# Refining a minibinder against a Methanosaeta plasmid stabilization protein

The surface to be covered belongs to a plasmid stabilization system protein from Methanosaeta sp. PtaU1.Bin112. It spans a strand near the N-terminus and the helical stretch that follows, mixing hydrophobic side chains with charged ones.

Target: MTPYRPALSKKLKAKMEKIYRKDRQLYDALMKKISEILNDPHHYKPLKHDLKGFYRVHIEKSFVMIFSVEENSNIVKFIDLDHHDEIYRRK

Starting binder, 94 residues: MEKIIIYDALDEEAKKKAEEYKKKGVKAIPEKDLEKYSLEELREMYENLKKIVEKIEKSKGKNEEFEEDEDFLFMNGFYLPIILFLIKNKEVQQ

Predicted structure:
Amino acid sequence: MTPYRPALSKKLKAKMEKIYRKDRQLYDALMKKISEILNDPHHYKPLKHDLKGFYRVHIEKSFVMIFSVEENSNIVKFIDLDHHDEIYRRK
Amino acid sequence: MEKIIIYDALDEEAKKKAEEYKKKGVKAIPEKDLEKYSLEELREMYENLKKIVEKIEKSKGKNEEFEEDEDFLFMNGFYLPIILFLIKNKEVQQ
Repeated sequence: MTPYRPALSKKLKAKMEKIYRKDRQLYDALMKKISEILNDPHHYKPLKHDLKGFYRVHIEKSFVMIFSVEENSNIVKFIDLDHHDEIYRRK
Repeated sequence: MEKIIIYDALDEEAKKKAEEYKKKGVKAIPEKDLEKYSLEELREMYENLKKIVEKIEKSKGKNEEFEEDEDFLFMNGFYLPIILFLIKNKEVQQ
């Protein structure tokens, strides 16, 4: 297996700073999931049509994290985190 | 043991915080430079930072100057899993 290097967006880093200060349990769950993704990003199914090239994972019960995989450089880009209701836009 | 802070050299605000810590005698390491360290150096760095982060976490109820401690805690605590990943990568590459 080829190891992957993480790259976190500025937006995600800012959200994670707030989470670290307010909800350490959620922060720990996020970091655990990031580590799991880096070990095997192809375990996850990419989104199709609407968001081709992006992946989506659930964190705890309430949050969704979005990432993409750059195979040429073995980088996983962690792009955003949002609450389930907000990221899945009902309309 | 030497205090360190890891920071994102592409973030202007993080660079300013790193310079202020450097004036306080803290070794400031850009995130991109972490891969230059040997496996042994990364292991020592990981254990040292883990102990510091855990110690700060236990003392948060002491009502000290939390703002500086919180920045130090976040910047170093955020990078702990990344350092662990670099350690794992170097072990596989041996």

Every structure and binding outcome here is computed, not measured. Each round adds mutations, always in the binder, to the baseline, which is the best design so far.

## Helix 4 and the target's helical face

Round 1 tries N63D+G77H, in a loop and in helix 4 of the binder. The starting design has no reliable pose, so neither old residue has known partners. The predicted effect is neutral for binding. The variant cannot be placed with confidence either, and the baseline stands.

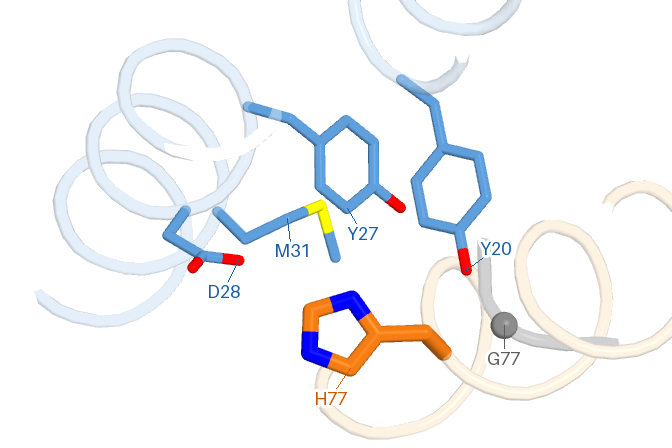
G77H near target Y20, Y27, D28 and M31, with the old side chain gray, the new one orange and target residues blue. Dashes in these pictures mark polar contacts in a single prediction; a bond that most other predictions lack is treated as absent in the text.

Round 2 applies G77H+L86F to the same start. With these mutations, the binder is predicted to bind better, and they are kept. A credible pose emerges, with H77 against target Y20 and F86 against target R5. Since G77H brought no gain in round 1, the new phenylalanine may matter, perhaps by laying its ring along the arginine.

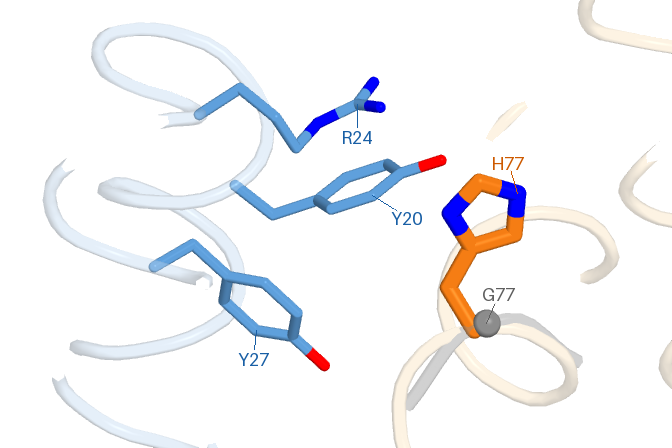
G77H with target Y20, R24 and Y27.

Round 3 tests D71H+F78E. Binder D71 forms a salt bridge with target R21 but sits near the like-charged E17. Binder F78 rests on target L8, K13 and M16, with a backbone hydrogen bond to Y27. The computed outcome is a large loss of binding, and the pose becomes uncertain. Burying a carboxylate in place of a hydrophobic ring is a likely cost.

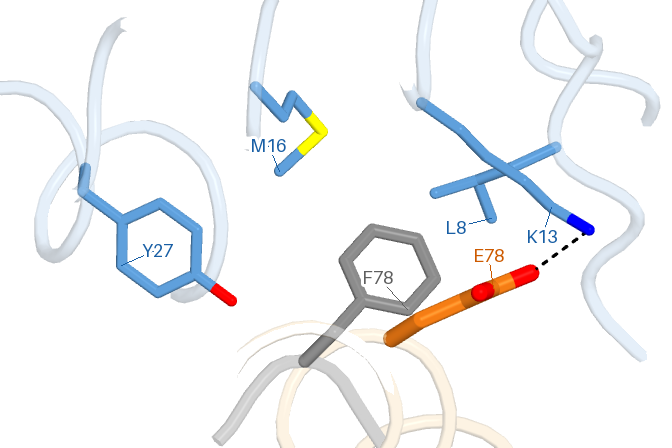
F78E with target L8, K13, M16 and Y27.

Round 4 combines D8F+D71Y, replacing aspartates that pair with target K13 and R21, respectively. This yields a binder predicted to grip much less firmly than the baseline. No dependable pose remains, possibly because bulky rings fit poorly at these charged sites.

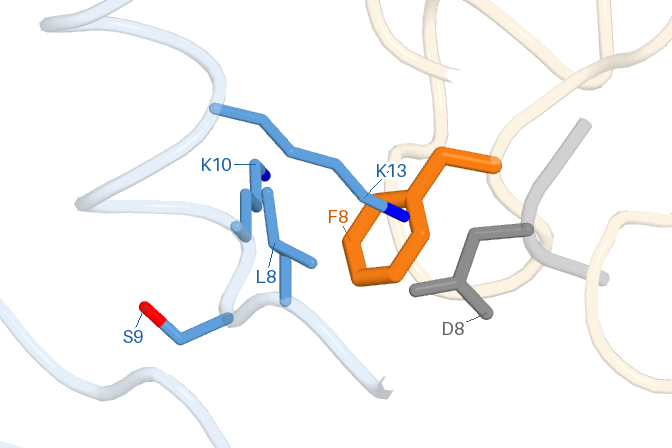
D8F with target L8, S9, K10 and K13, the variant overlaid on the earlier design's pose.

Round 5 makes D71G+P81V, changing that same D71 and a proline that touches target M31. The variant's affinity is estimated to be higher, and it becomes the baseline. The binder shifts: the G71 backbone hydrogen-bonds to target E17, V81 stays on M31, and binder D11, E57 and M75 gain contacts. Glycine may relieve the repulsion with E17 without the bulk of histidine or tyrosine, while valine restores a backbone NH to the helix.

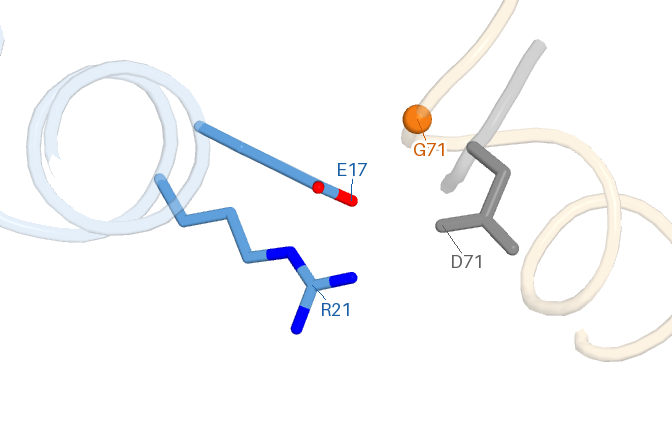
D71G with target E17 and R21.

Round 6 is D8W+H77M. Binder D8 pairs with target K13, while H77 lies against Y20 and Y27 and hydrogen-bonds to R24 and Y27. The predicted effect is strongly unfavorable, leaving no trustworthy pose. Both mutations remove polar interactions, and either could be responsible.

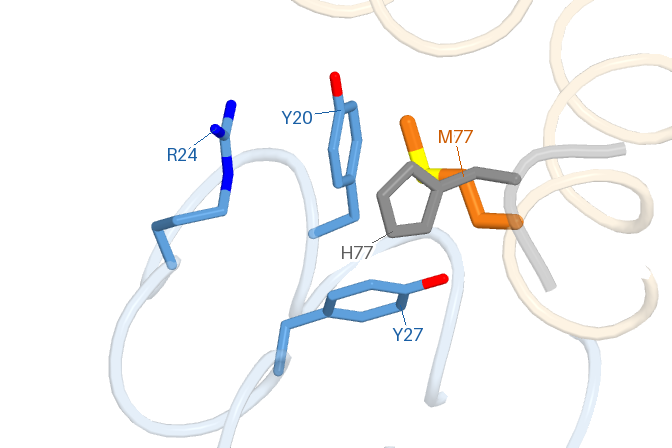
H77M with target Y20, R24 and Y27.

Round 7 introduces E35K+F74L+H77G. Binder E35 forms a salt bridge with target R5, F74 covers M16, E17, Y20 and Y27, and H77 also meets both tyrosines. If these mutations are made, binding is expected to worsen. The binder can no longer be placed reliably; shrinking two neighboring side chains may leave too little against the tyrosines.

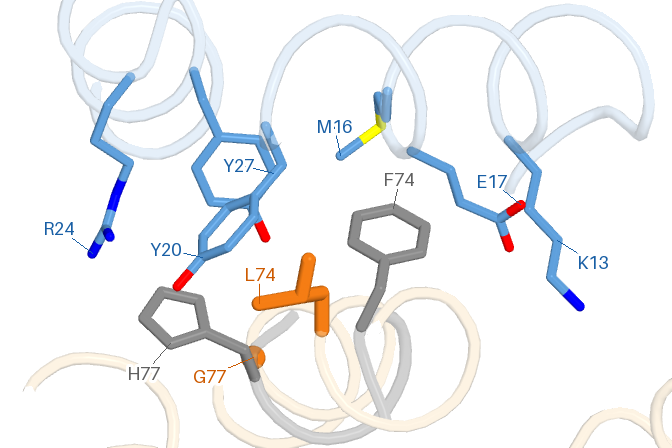
F74L and H77G with target K13, M16, E17, Y20, R24 and Y27.

## The charged rim and the N-terminal strand

Round 8 tries K32F+E57K. Binder K32 grazes target R5, and E57 has a hydrogen bond to Y20 and a salt bridge to R24. The modelled outcome is a loss of binding. F32 finds no lasting partner and K57 only brushes target Y20 and D28. The pose moves, bringing binder F85 onto target Y4, R5 and P6 but breaking polar links from D11, G71 and H77. Reversing the charge beside R24 plausibly contributes.

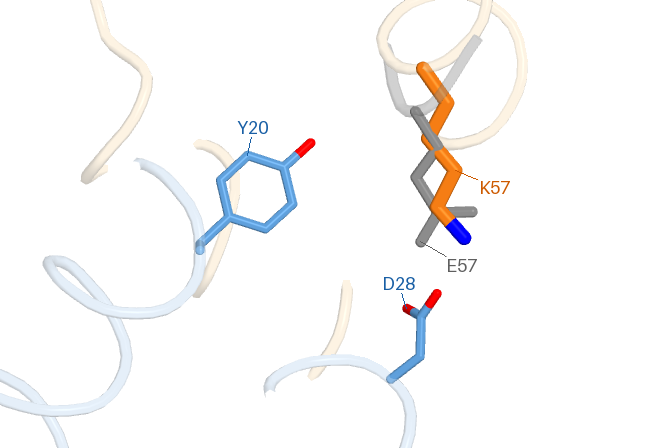
E57K with target Y20 and D28, the old binder overlaid on the new pose.

Round 9 pairs E35K+K60R, changing the glutamate that bridges to target R5 and a loop lysine with no regular partner. The resulting binder is predicted to grip about as firmly, so the baseline stays. K35 and R60 make only glancing contact with target R5 and R21, respectively. The E35 salt bridge appears dispensable, which points to the other mutations in round 7.

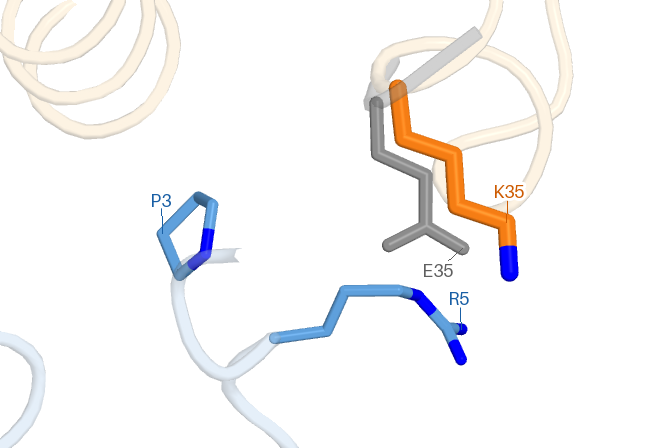
E35K with target P3 and R5.

Round 10 tests E31D+E57L+F85A. Binder E31 pairs with target R5, E57 engages Y20 and R24, and F85 sits on P3, L38 and N39. Affinity is estimated to be far below the baseline's, and the pose is unresolved. Shortening one acid, removing another and deleting a ring probably strips away too much at once.

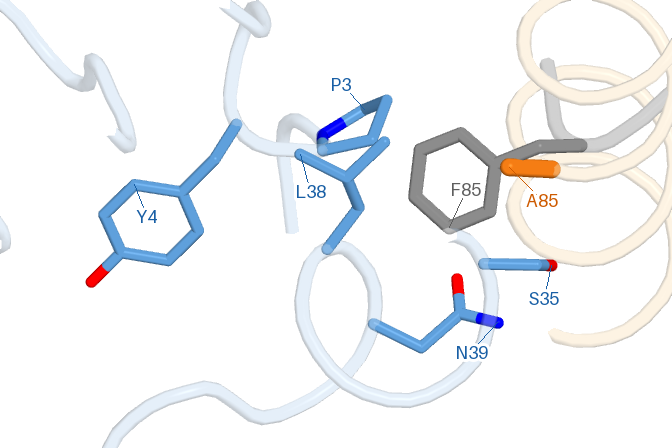
F85A with target P3, Y4, S35, L38 and N39.

## Helix 4 and its flanking contacts

Round 11 makes D8Q+F74L, altering the partner of target K13 and the ring over M16, E17, Y20 and Y27. The computed effect is unfavorable for binding. L74 keeps those neighbors, but Q8 trades the salt bridge for a hydrogen bond to the backbone of target L8, and binder G71 loses its bond to E17. The missing charge, or a poorer fit of branched leucine, could explain the decline.

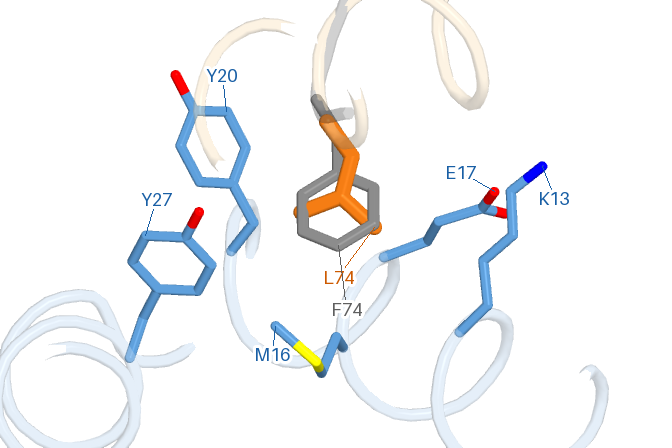
F74L with target K13, M16, E17, Y20 and Y27.

Round 12 applies E57R+F85M to the glutamate by target Y20 and R24 and the ring on P3, L38 and N39. With this pair, the binder is predicted to bind worse. R57 puts positive charge against target R24, and M85 reaches only L38. Binder D8 also loses its salt bridge, and H77 its bond to R24. Repulsion and thinner packing are both plausible causes.

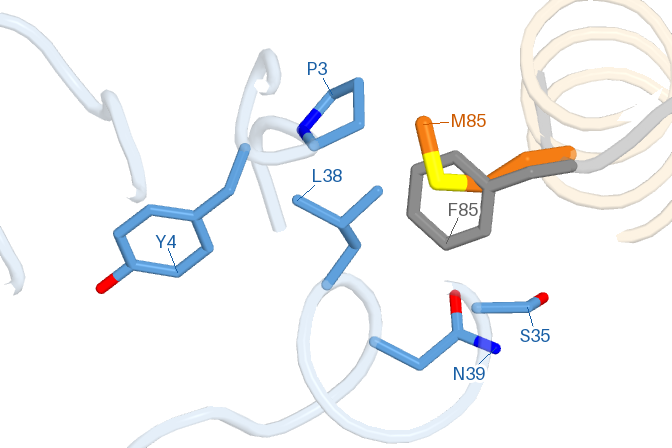
F85M with target P3, Y4, S35, L38 and N39.

Round 13 tries F74R+H77W, replacing the two rings that share target Y20 and Y27. The predicted outcome is a large loss of binding, with no convincing pose. Arginine brings charge into a largely hydrophobic contact, and tryptophan may crowd it.

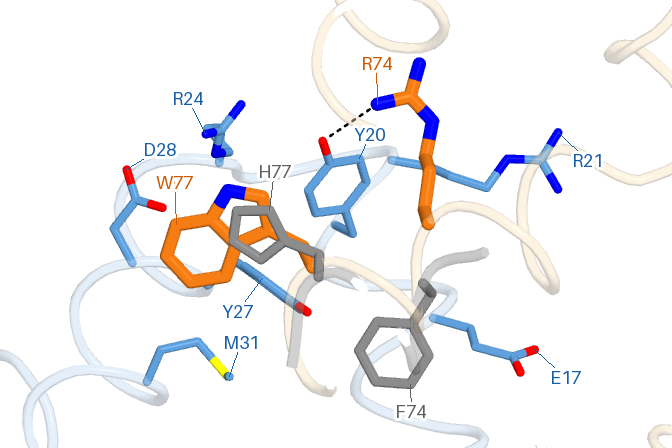
F74R and H77W with target E17, Y20, R21, R24, Y27, D28 and M31.

Round 14 combines E70D+F78P. Binder E70 skims target E17 and R21, while F78 now lies on P6, L8 and M31. This gives a binder expected to hold on far less firmly, and its placement is uncertain. Proline is the likelier cause, since it removes the ring and can distort helix 4.

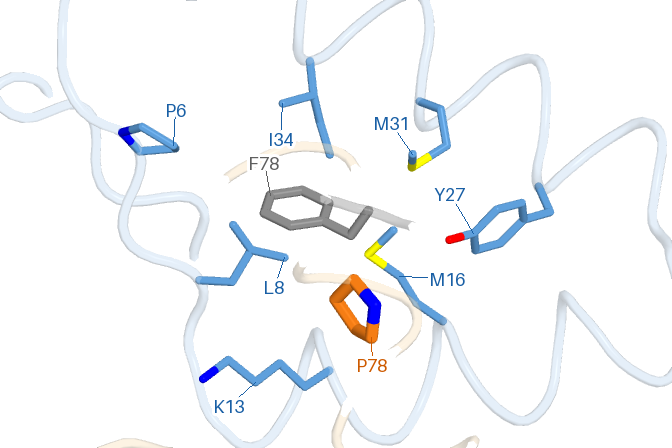
F78P with target P6, L8, K13, M16, Y27, M31 and I34.

Round 15 tests F74M+I82V, at the ring over target M16, E17, Y20 and Y27 and an isoleucine touching P6. Estimated affinity is higher than the baseline's, and both mutations carry forward. Each new residue keeps its predecessor's neighbors, and M74 adds a backbone hydrogen bond to target Y27. As the pose shifts, binder H77 reaches target M31, F78 reaches A7 and V81 reaches P6, while some links to Y20 and E17 lapse. Flexible, unbranched methionine may let the helix settle in a way leucine does not, though the smaller valine could contribute too.

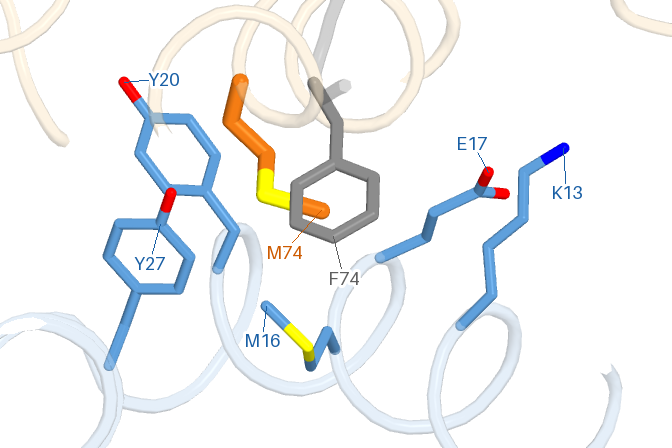
F74M with target K13, M16, E17, Y20 and Y27.

## Around target K13 and Y27

Round 16 introduces N63D+M75L+H77G. Binder N63 has no consistent target contact, M75 touches target L8 and K13, and H77 rests on Y27 and M31, hydrogen-bonding to Y27. The predicted effect is favorable, making this the baseline. D63 stays clear of the target, L75 lies along K13 and E17, and G77 only grazes Y27 and M31. Binder F78 gains target I34 and the target's own F78, and binder F86 regains R5, although D11 loses its salt bridge. Removing histidine may let the helix seat more closely in this setting, unlike in round 7.

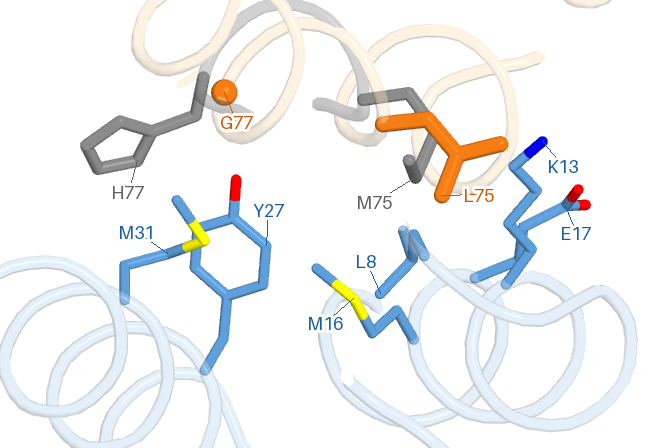
M75L and H77G with target L8, K13, M16, E17, Y27 and M31.

Round 17 makes L10S+G77H, changing a loop leucine with no stable target contact and the glycine beside target Y27 and M31. If both are made, the binder is predicted to bind worse. S10 finds no partner, while H77 packs against target Y20 and Y27 and hydrogen-bonds to R24 and Y27. The shifted pose restores polar contacts from binder D11 and E57, but pulls E70 off target Y20 and L75 off E17. Extra polar bonds apparently need not make up for disturbed packing.

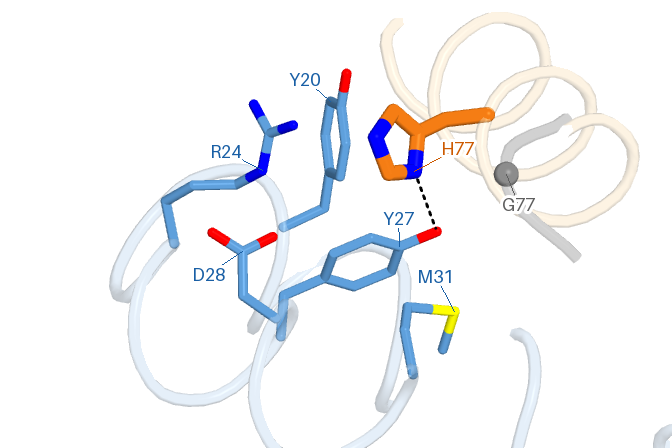
G77H with target Y20, R24, Y27, D28 and M31.

Round 18 tries P30A+G77H, changing the same glycine and a strand proline that makes no regular contact with the target. The computed outcome is a large loss of binding. A30 has no partner either, and the interface rearranges as in round 17. Histidine again looks ill-suited to this baseline, but the contacts do not explain the steeper fall.

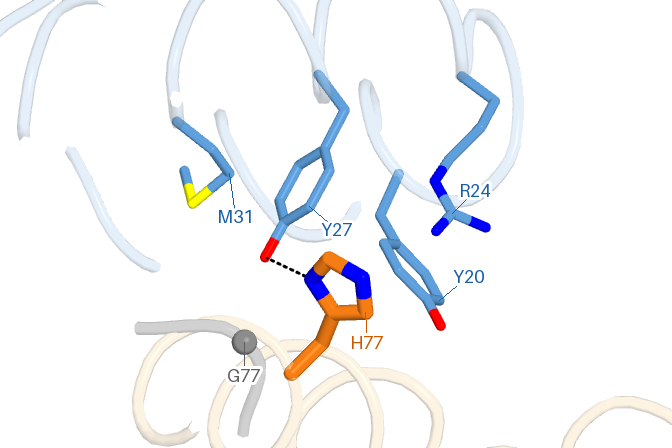
G77H with target Y20, R24, Y27 and M31.

Round 19 tests E70V+L75E. Binder E70 leans on target Y20, and L75 on K13 and E17. This yields a binder predicted to grip less firmly than the baseline. V70 touches target Y20 and R21, while E75 forms a salt bridge with K13 but sits near the like-charged E17. Binder E57 and E67 gain salt bridges, yet F78 leaves target I34. Repulsion and lost packing may outweigh the new ion pairs.

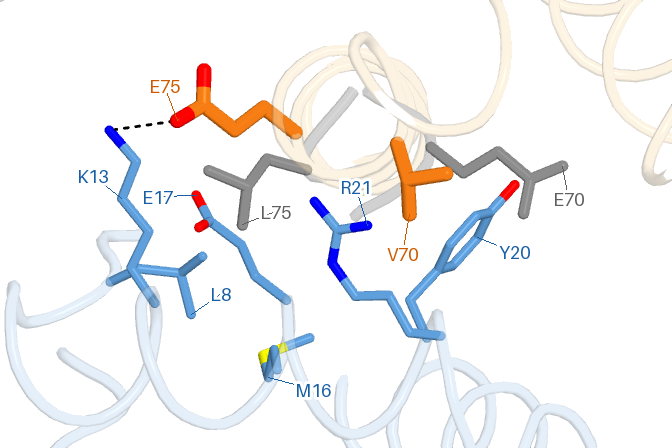
L75E and E70V with target L8, K13, M16, E17, Y20 and R21.

## The interface as a whole

The best design comes from round 16 and carries N63D+D71G+F74M+M75L+P81V+I82V+L86F, with position 77 back to glycine. It has a confidently modelled interface and is predicted to bind far better than the start.

Final binder: MEKIIIYDALDEEAKKKAEEYKKKGVKAIPEKDLEKYSLEELREMYENLKKIVEKIEKSKGKDEEFEEDEGFLMLNGFYLVVILFFIKNKEVQQ

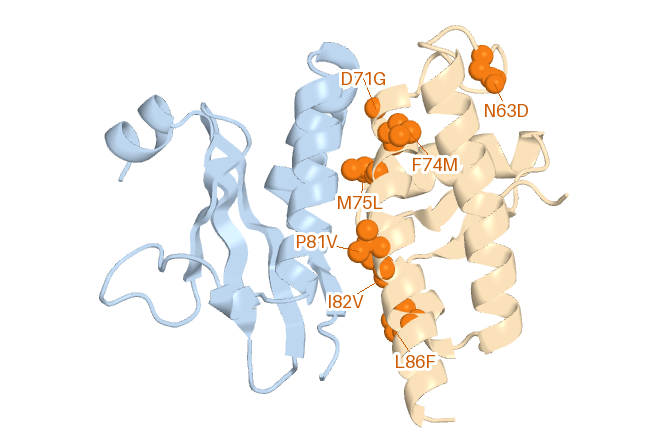
The final complex, with the target pale blue, the binder pale orange and side chains that differ from the start as orange spheres.

Mutations always came in groups, so individual preferences remain inferences. The predictions favor a hydrophobic face on helix 4, centered on binder F78 against target P6, A7, L8, I34 and F78. They favor methionine at 74 against target Y20 and Y27, leucine at 75 along K13 and E17, valines at 81 and 82, and phenylalanines at 85 and 86 over the target's N-terminal segment. Glycine suits 71, and also 77 once M74, L75 and V82 are in place.

At the rim, the predictions favor keeping binder D8 for its salt bridge to target K13, whereas the E35 bridge to R5 seems optional. Every variant replacing binder E57 fared worse, although it ends up near the like-charged target D28. They disfavor charge at 74, 75 or 78, proline at 78, bulky rings at 8 or 71, and positive charge at 57, and they warn against trading helix 4 packing for extra polar bonds.